# Side-chain recognition between a minibinder and a phosphatidylglycerol/phosphatidylinositol transfer protein

The target was a phosphatidylglycerol/phosphatidylinositol transfer protein from Agaricomycetes.

Target sequence: MKLLSFLACFTASALAQRIAIGAPARFSTVARGSNITVEVDKPNALTGSKDIAIVIGLVSCNGHEKNECASFDVTQVVGQILYSGPYKPQYETQQPGVPFKPPYQNFTVQVPATFQKGQASLSVSHFSLVGAGPYPFLDVQNTTLIVQSA

Starting binder: ELTEEDLVEFMKPIYKDISKNGDEKVKKAFLSKLKIILAIIKEIKKQENPPEILKFIKELAIKIYKKFKGSSSSSSSSLFSKLFSQ

Backbone model:
């Protein structure tokens, strides 16, 4: 029997509703007080869901082993909220020779001028209503940044 | 019917219970999710979304609290009555 394959199908369906952080790249260096672009992609923009809101947060990984995000379950902590508002992903205008890109939205957020230097987890929380129910779904994705002085 | 203010009042005892009774890692994780939910409630009000969307956020908040308490799937709809009956 393919019980393991069946479980993978369920998790794949849940992941099909998930967003992805397209920018900044993992371990990018950002300056305190600077504006940064956060690209939030919807790689499986299938019908049957409604995008309600996005919350973008930043939390320092200082105080954990080696002051690293890898030693801390930062996916569970939003920290300081840099953006909360609508999510209205759009497709790029298709151009000849350019590969198809899933719909996305860019957000400009400011790294707080007083934010601790070092590793920080940038999180994006996406609230959507999924399916015919509909069912409320909160999807949280994160990436690690290096916060430095200006 | 259901307003932003009603949801905030509904969430207060959940926030209090988690703040007092969770182990540090679990507490941080669940308080973070409640903080996210509060931010979303404010956005829904700004977007002039139908009041019924607020009920789905209430459902999410209940699911988060049930995970915190370790409630079984056999838990009744009165999960939060303990908080209000005290």
């Amino acid at each position: 029997m393919k019980l393991l394959s069946f479980l993978a199908c369920f998790t794949a369906s849940a992941l099909a509703q998930r967003i992805a952080i397209g920018a900044p790249a993992r371990f990018s260096t950002v300056a305190r007080g600077s504006n940064i672009t956060v690209e939030v992609d919807k790689p499986n923009a299938l019908t049957g869901s409604k995008d309600i809101a996005i919350v973008i947060g930043l939390v320092s990984c200082n105080g954990h082993e080696k002051n690293e995000c890898a030693s801390f379950d930062v996916t569970q902590v939003v920290g300081q909220i840099l953006y909360s508002g609508p999510y209205k992903p759009q497709y790029e205008t298709q151009q000849p020779g350019v590969p198809f890109k899933p719909p996305y939205q860019n957000f400009t957020v400011q790294v707080p001028a007083t934010f601790q230097k070092g590793q920080a987890s940038l999180s994006v929380s996406h609230f959507s209503l999924v399916g015919a129910g509909p069912y409320p779904f909160l999807d949280v994705q994160n990436t690690t940044l290096i916060v430095q002085s200006a | 019917e259901l307003t932003e203010e009603d949801l905030v009042e509904f969430m207060k005892p959940i926030y209090k219970d988690i703040s007092k009774n969770g182990d540090e890692k679990v507490k941080k994780a669940f308080l973070s999710k409640l903080k996210i939910i509060l931010a979303i409630i404010k956005e829904i009000k700004k977007q002039e979304n139908p009041p019924e969307i607020l009920k789905f956020i209430k459902e999410l908040a209940i699911k988060i609290y049930k995970k915190f308490k370790g409630s079984s799937s056999s838990s009744s709809s009165s999960l939060f009555s303990k908080l209000f009956s005290q």

All structures and outcomes described here were predicted by computer, and none was tested experimentally.

## Helix 3 and the target's Y135 and P136

The first design, K63R in the binder's helix 3, outperformed the starting binder in silico. Lysine had only grazed target P136, whereas arginine lay against target Y135 and hydrogen-bonded to both that tyrosine and the P136 backbone. Its broad, flat guanidinium group probably suited a site offering an aromatic ring beside hydrogen-bond acceptors. This became the best design so far and the basis for further changes.

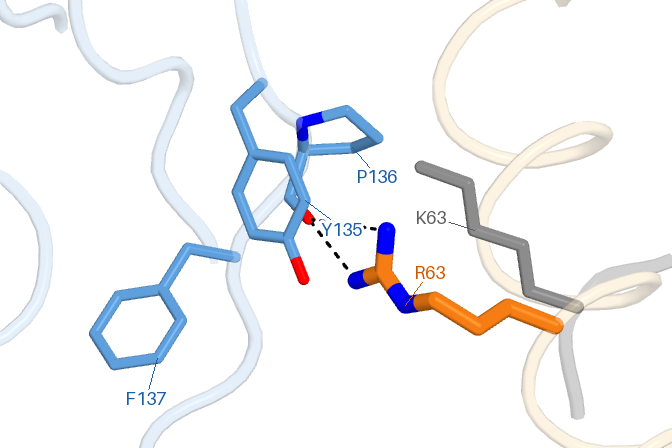
K63R beside target Y135, P136 and F137, with the old side chain gray, the new one orange and target residues blue. These views use one predicted model apiece and draw its polar contacts as dashes; the description keeps to bonds found in a majority of the models.

## The contact faces of helices 2 and 3

A design combining K35F, I40H, E43H and F68Y ranked far worse and was set aside. No reliable binding arrangement emerged, so the new contacts could not be assessed. Previously, binder K35 had hydrogen-bonded to the backbone of target G79, I40 had rested on target A53 and F127, and E43 on target A53, G85 and P86. Removing a donor and placing polar histidine on a nonpolar patch were both plausible costs.

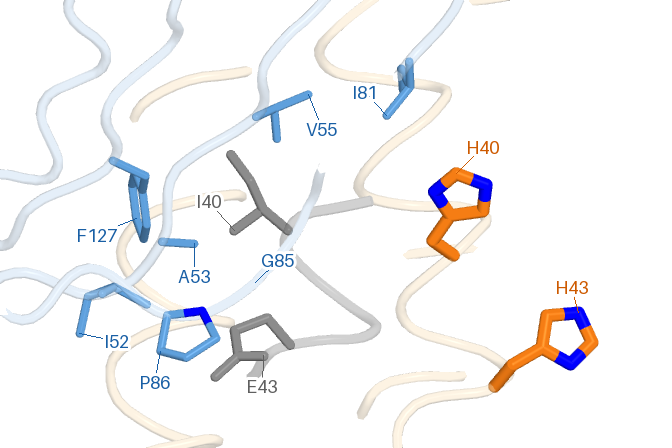
I40H and E43H, with the variant overlaid on the earlier pose, near target A53, G85, P86 and F127.

F56K, in helix 3, left the ranking essentially unchanged and was not adopted. Like phenylalanine, lysine lay across target L129, P134 and P136, and it added a hydrogen bond to the P134 backbone. Its hydrocarbon stem and polar tip apparently made a fair exchange for the ring.

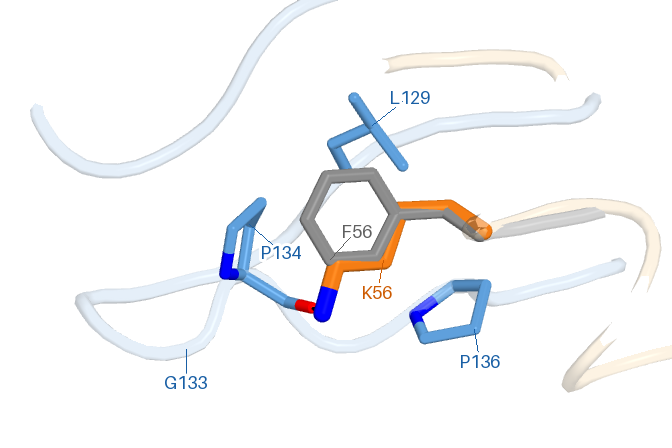
F56K with target L129, G133, P134 and P136.

Together, S32I, F56L, L60M and Q86V were disfavored by the calculation. In a shifted pose, binder I32 touched target Q76, V77 and V78 but lacked serine's hydrogen bond to the V78 backbone. Position 56 lost target L129, and position 60 traded target F127 and L138 for P136. New contacts, including binder V86 against target V140, seemingly did not compensate, and the design was dropped.

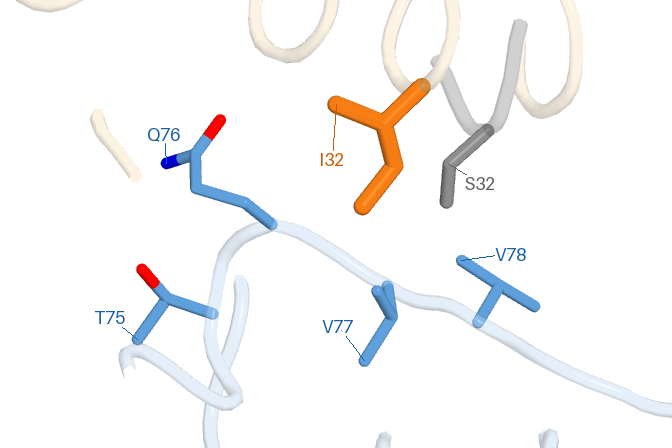
S32I with target T75, Q76, V77 and V78.

## The binder's tail, rim and connecting loop

S85L made no appreciable difference to the ranking and was not kept. Neither serine nor leucine at this position in the binder's tail held a lasting contact with the target, so the added hydrophobic surface had no evident partner.

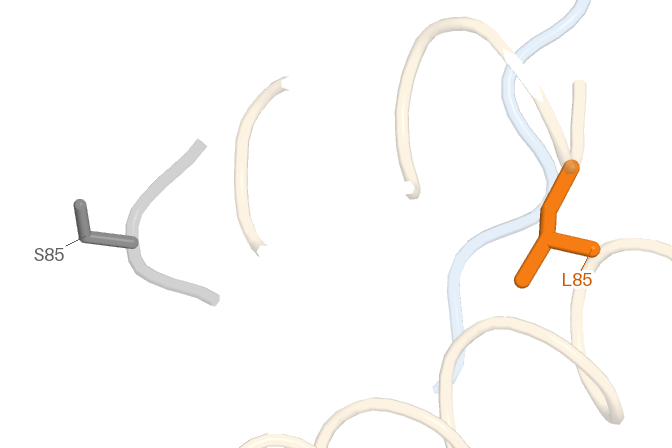
S85L, with the old binder overlaid on the new pose and no target residue near enough to draw.

The combination of A29P, K33E, I57M and E59F underperformed the best design so far by a wide margin in silico. Binder P29 still met target Q76, F59 still met target P136, and position 33 remained marginal. However, M57 gave up isoleucine's contact with target F127, and the unchanged binder R63 lost its hold on target Y135. Those losses may have outweighed a new hydrogen bond from binder S32 to the target's Q76 backbone. None of these changes was retained.

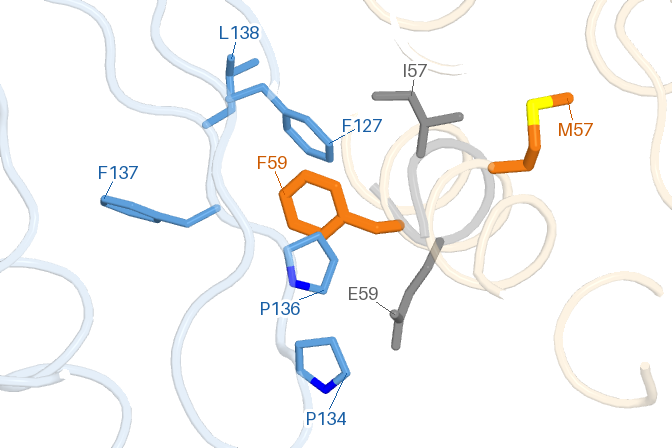
E59F and I57M near target F127, P134, P136, F137 and L138.

With Q47S, in the loop between helices 2 and 3, the design ranked about level with the best so far, which stayed in place. Glutamine had hydrogen-bonded to the backbone of target I52, while the shorter serine made no persistent contact. This peripheral bond appeared dispensable, perhaps because water could satisfy the same groups.

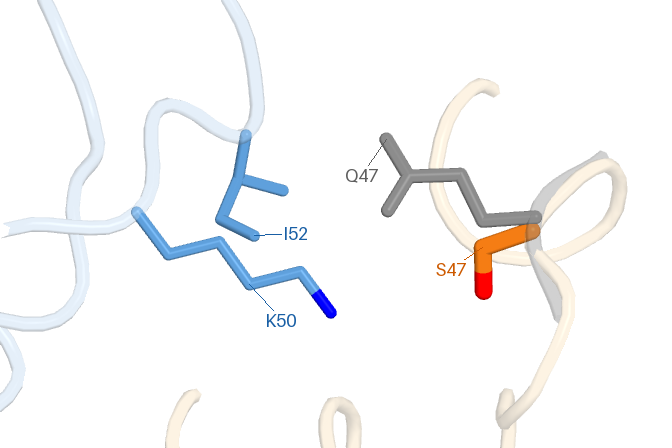
Q47S beside target K50 and I52.

## Binder positions facing the target's strands

The calculation neither favored nor disfavored the set A29T, A39L, L60Y and F68W, and it was not carried forward. Binder L39 reached target V55 and I81, which alanine had only brushed, and Y60 covered target P136 as well as F127 and L138. T29 faced target T75 instead of Q76, and W68 found no regular partner. Meanwhile, binder S32 and K35 lost their hydrogen bonds to the target backbone, so added packing may have offset lost polar contacts.

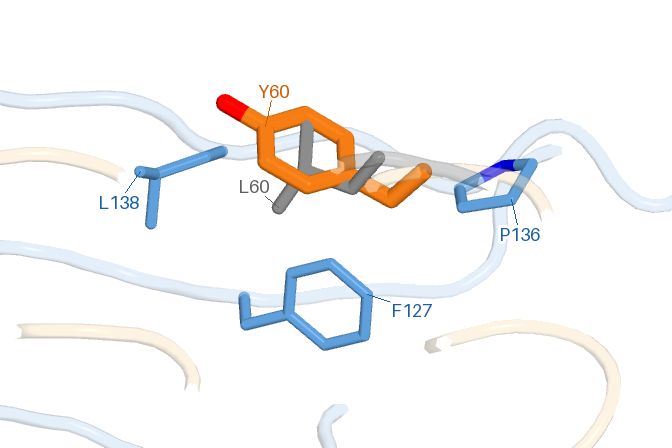
L60Y against target F127, P136 and L138.

A design carrying A39V, E59D, R63Q and S85G was expected to reduce affinity and was discarded. Binder V39 gained contact with target V55, and position 85 stayed uninvolved. The shorter D59 scarcely reached target P136, and Q63 lost arginine's packing and hydrogen bonds at target Y135 and P136. Given the earlier K63R result, removing arginine was the likeliest cause, although it was not isolated here.

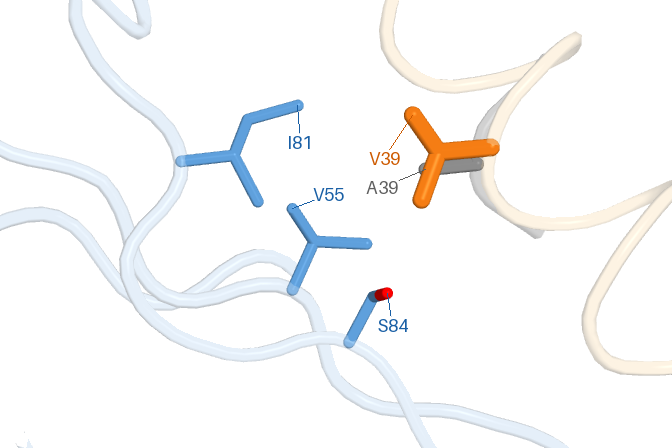
A39V near target V55, I81 and S84.

## Helix 2 and the target's V77–G79 loop

S32D alone ranked worse, so serine stayed. Serine had hydrogen-bonded to the backbone of target V78. Aspartate bonded to the backbones of both V78 and G79 and pressed against V77 and V78, with a shift in pose. The richer contacts did not explain the result, though stripping water from a carboxylate beside nonpolar valines may have been costly.

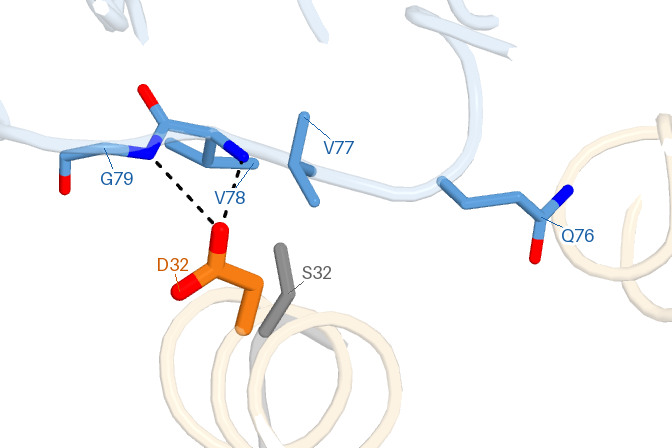
S32D with target Q76, V77, V78 and G79.

S32T, K35A, L60I and R63K in combination were strongly disfavored by the calculation and were abandoned. The binder could no longer be placed with confidence. Alanine could not supply the side-chain bond from binder K35 to target G79, and R63K undid the earlier gain at target Y135. Threonine and isoleucine also introduced branching near the backbone, opposite target V78 and F127 respectively. Several supports may have weakened at once.

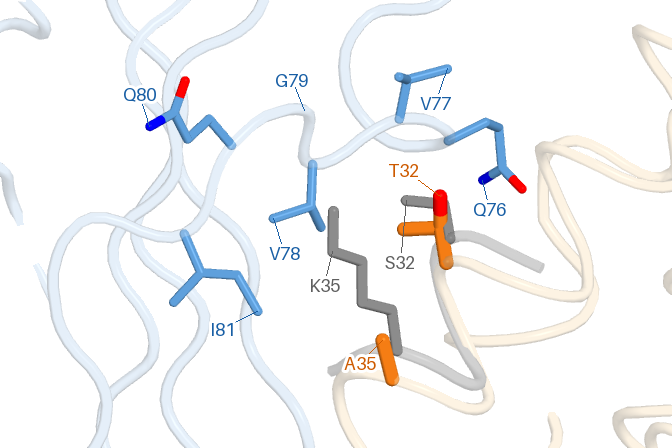
S32T and K35A along target residues Q76 to I81.

The design with I36Y, E43Q, I44L and I53Q also ranked far worse and was not pursued. Binder I36 had nestled among target V55, V78, S125 and L138. Tyrosine hydrogen-bonded to S125 but lay against Q76, V77, V78 and V140 in a different pose. Binder Q43 moved to target G79 and I81, and positions 44 and 53 both left target I52. The ring may have been too bulky for isoleucine's niche, though the other changes could also have displaced the binder.

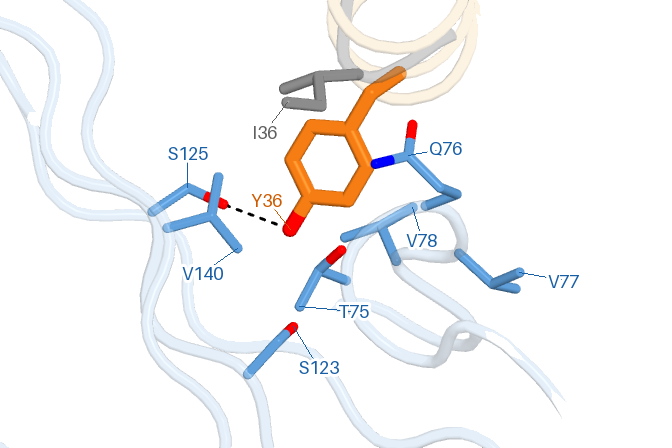
I36Y, with the old binder overlaid on the new pose, near target Q76, V77, V78, S125 and V140.

## The edges of the interface

I14M, K28E, F56K and F68A together were predicted to enhance affinity, and all four were carried into the new best design so far. Binder E28 settled against target V77, where K28 had only skimmed Q76. K56 again added a hydrogen bond to the target's P134 backbone. M14 made no steady contact, and A68 shed a faint one with target Q76. Because F56K alone had been neutral, the gain probably depended on the other changes or on their combination.

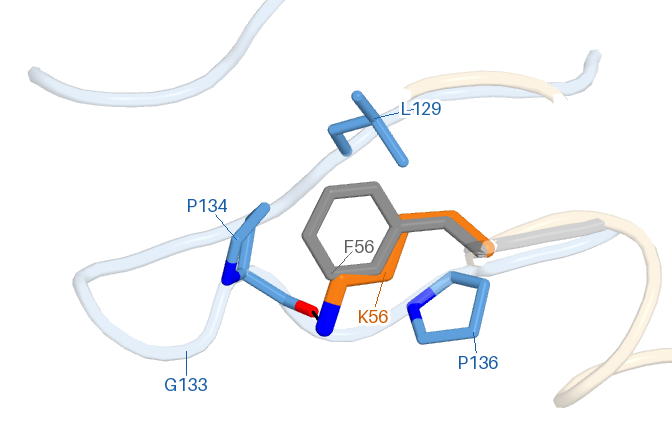
F56K among target L129, G133, P134 and P136.

Adding E28G, K33I, A39V and E43Q produced a design that markedly underperformed in silico and was not retained. Binder G28 lost target V77, I33 lost lysine's hydrogen bond to the target's T75 backbone, and Q43 kept target G85 but not P86. Although V39 reached target V55 and I81, the pose shifted and binder I36 came away from V55. Glycine and valine, both poorer helix formers than the residues they replaced, may also have unsettled helix 2.

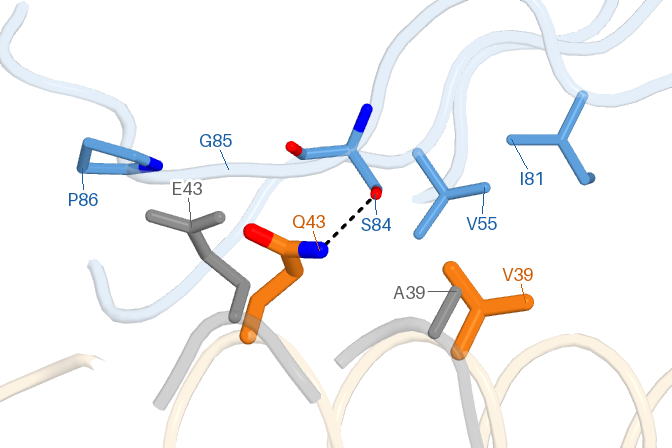
E43Q and A39V near target V55, I81, S84, G85 and P86.

## Helix 2 along the target's V77–P86 stretch

The calculation favored the design with K35R, K42E, E43A and P50K, making it the best so far with all four changes. Binder R35 preserved the hydrogen bond to the target's G79 backbone but no longer leaned on I81. A43 sat against target S84 and G85, where glutamate had met G85 and P86, and binder S32 gained packing on target V77 and V78. Binder positions 42 and 50 had no stable target partner before or after. The small alanine may have let helix 2 seat more closely, but no single change could be credited.

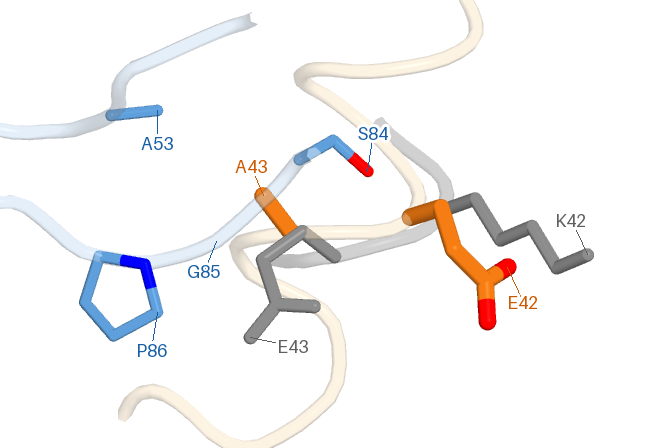
E43A and K42E near target A53, S84, G85 and P86.

S32F, R35Y, N49W and K82E ranked far worse as a group and were left behind. No trustworthy pose was obtained. Aromatic rings had replaced binder S32 and R35, which hydrogen-bonded to the backbones of target V78 and G79, and crowding at that loop was a reasonable suspicion. Binder N49 had been only tenuously near target K50, and binder K82 had made no lasting contact.

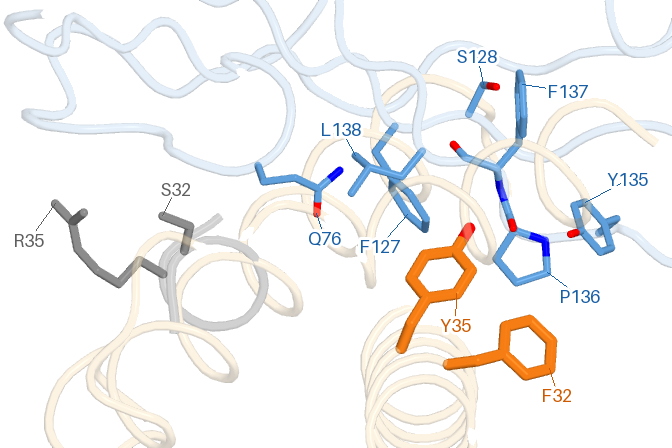
S32F and R35Y, with the variant overlaid on the earlier pose, shown with target Q76, F127, Y135, P136 and L138.

L34M, R35K, S78K and K82A yielded a comparable ranking, leaving the best design so far in place. Binder K35 kept arginine's hydrogen bond to the target's G79 backbone and added packing against V78 and I81. The other changed positions had no consistent target contact in either design. Both long, basic side chains thus seemed acceptable at position 35.

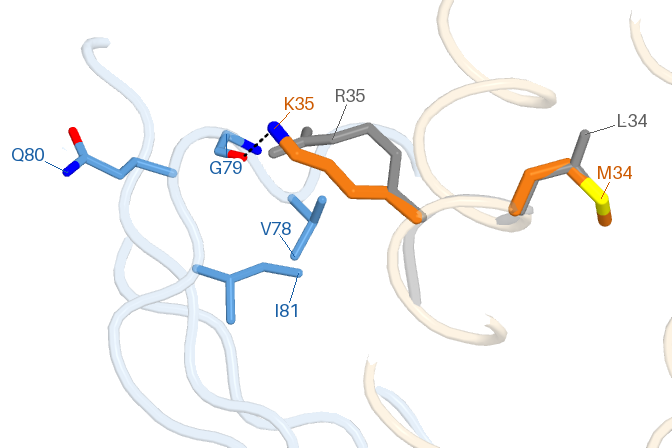
R35K and L34M with target V78, G79, Q80 and I81.

## What the predictions favored at this interface

The best design overall carried I14M, K28E, K35R, K42E, E43A, P50K, F56K, K63R and F68A. It ranked far better than the starting binder, and its interface was predicted with confidence.

Final binder: ELTEEDLVEFMKPMYKDISKNGDEKVKEAFLSKLRIILAIIEAIKKQENKPEILKKIKELAIRIYKKAKGSSSSSSSSLFSKLFSQ

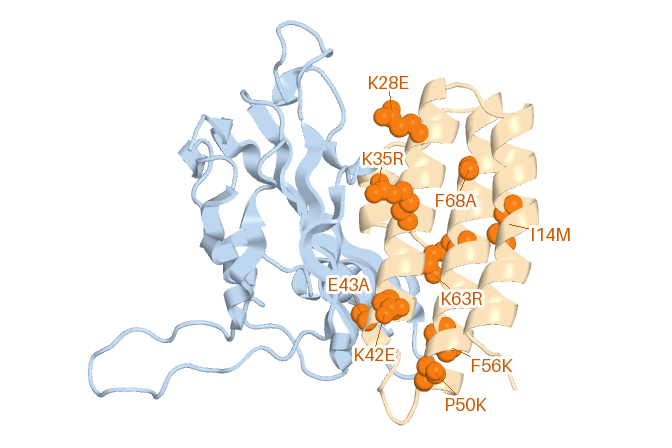
The whole final complex, with the target pale blue, the binder pale orange and side chains that differ from the start as orange spheres.

The predictions favored a nonpolar center, with binder I36, I40, I57 and L60 covering target A53, V55, V78, F127 and L138, and binder I53 beside target I52. Around it, they favored side chains that could hydrogen-bond to the target backbone: small, neutral serine at 32 for V78, lysine at 33 for T75, and lysine or arginine at 35 for G79. Arginine at 63, engaging target Y135 and P136, was the only change to improve the ranking on its own. Position 56 accepted phenylalanine or lysine, while E28 and A43 were supported only as parts of combinations.

The clearest thing to avoid was aspartate at binder position 32. Designs with larger side chains there, aromatics at 35 or 36, or histidine or methionine in place of the central isoleucines were also disfavored, though always alongside other changes. Single changes at binder positions 47 and 85 mattered little, and extra contacts did not by themselves ensure a better prediction.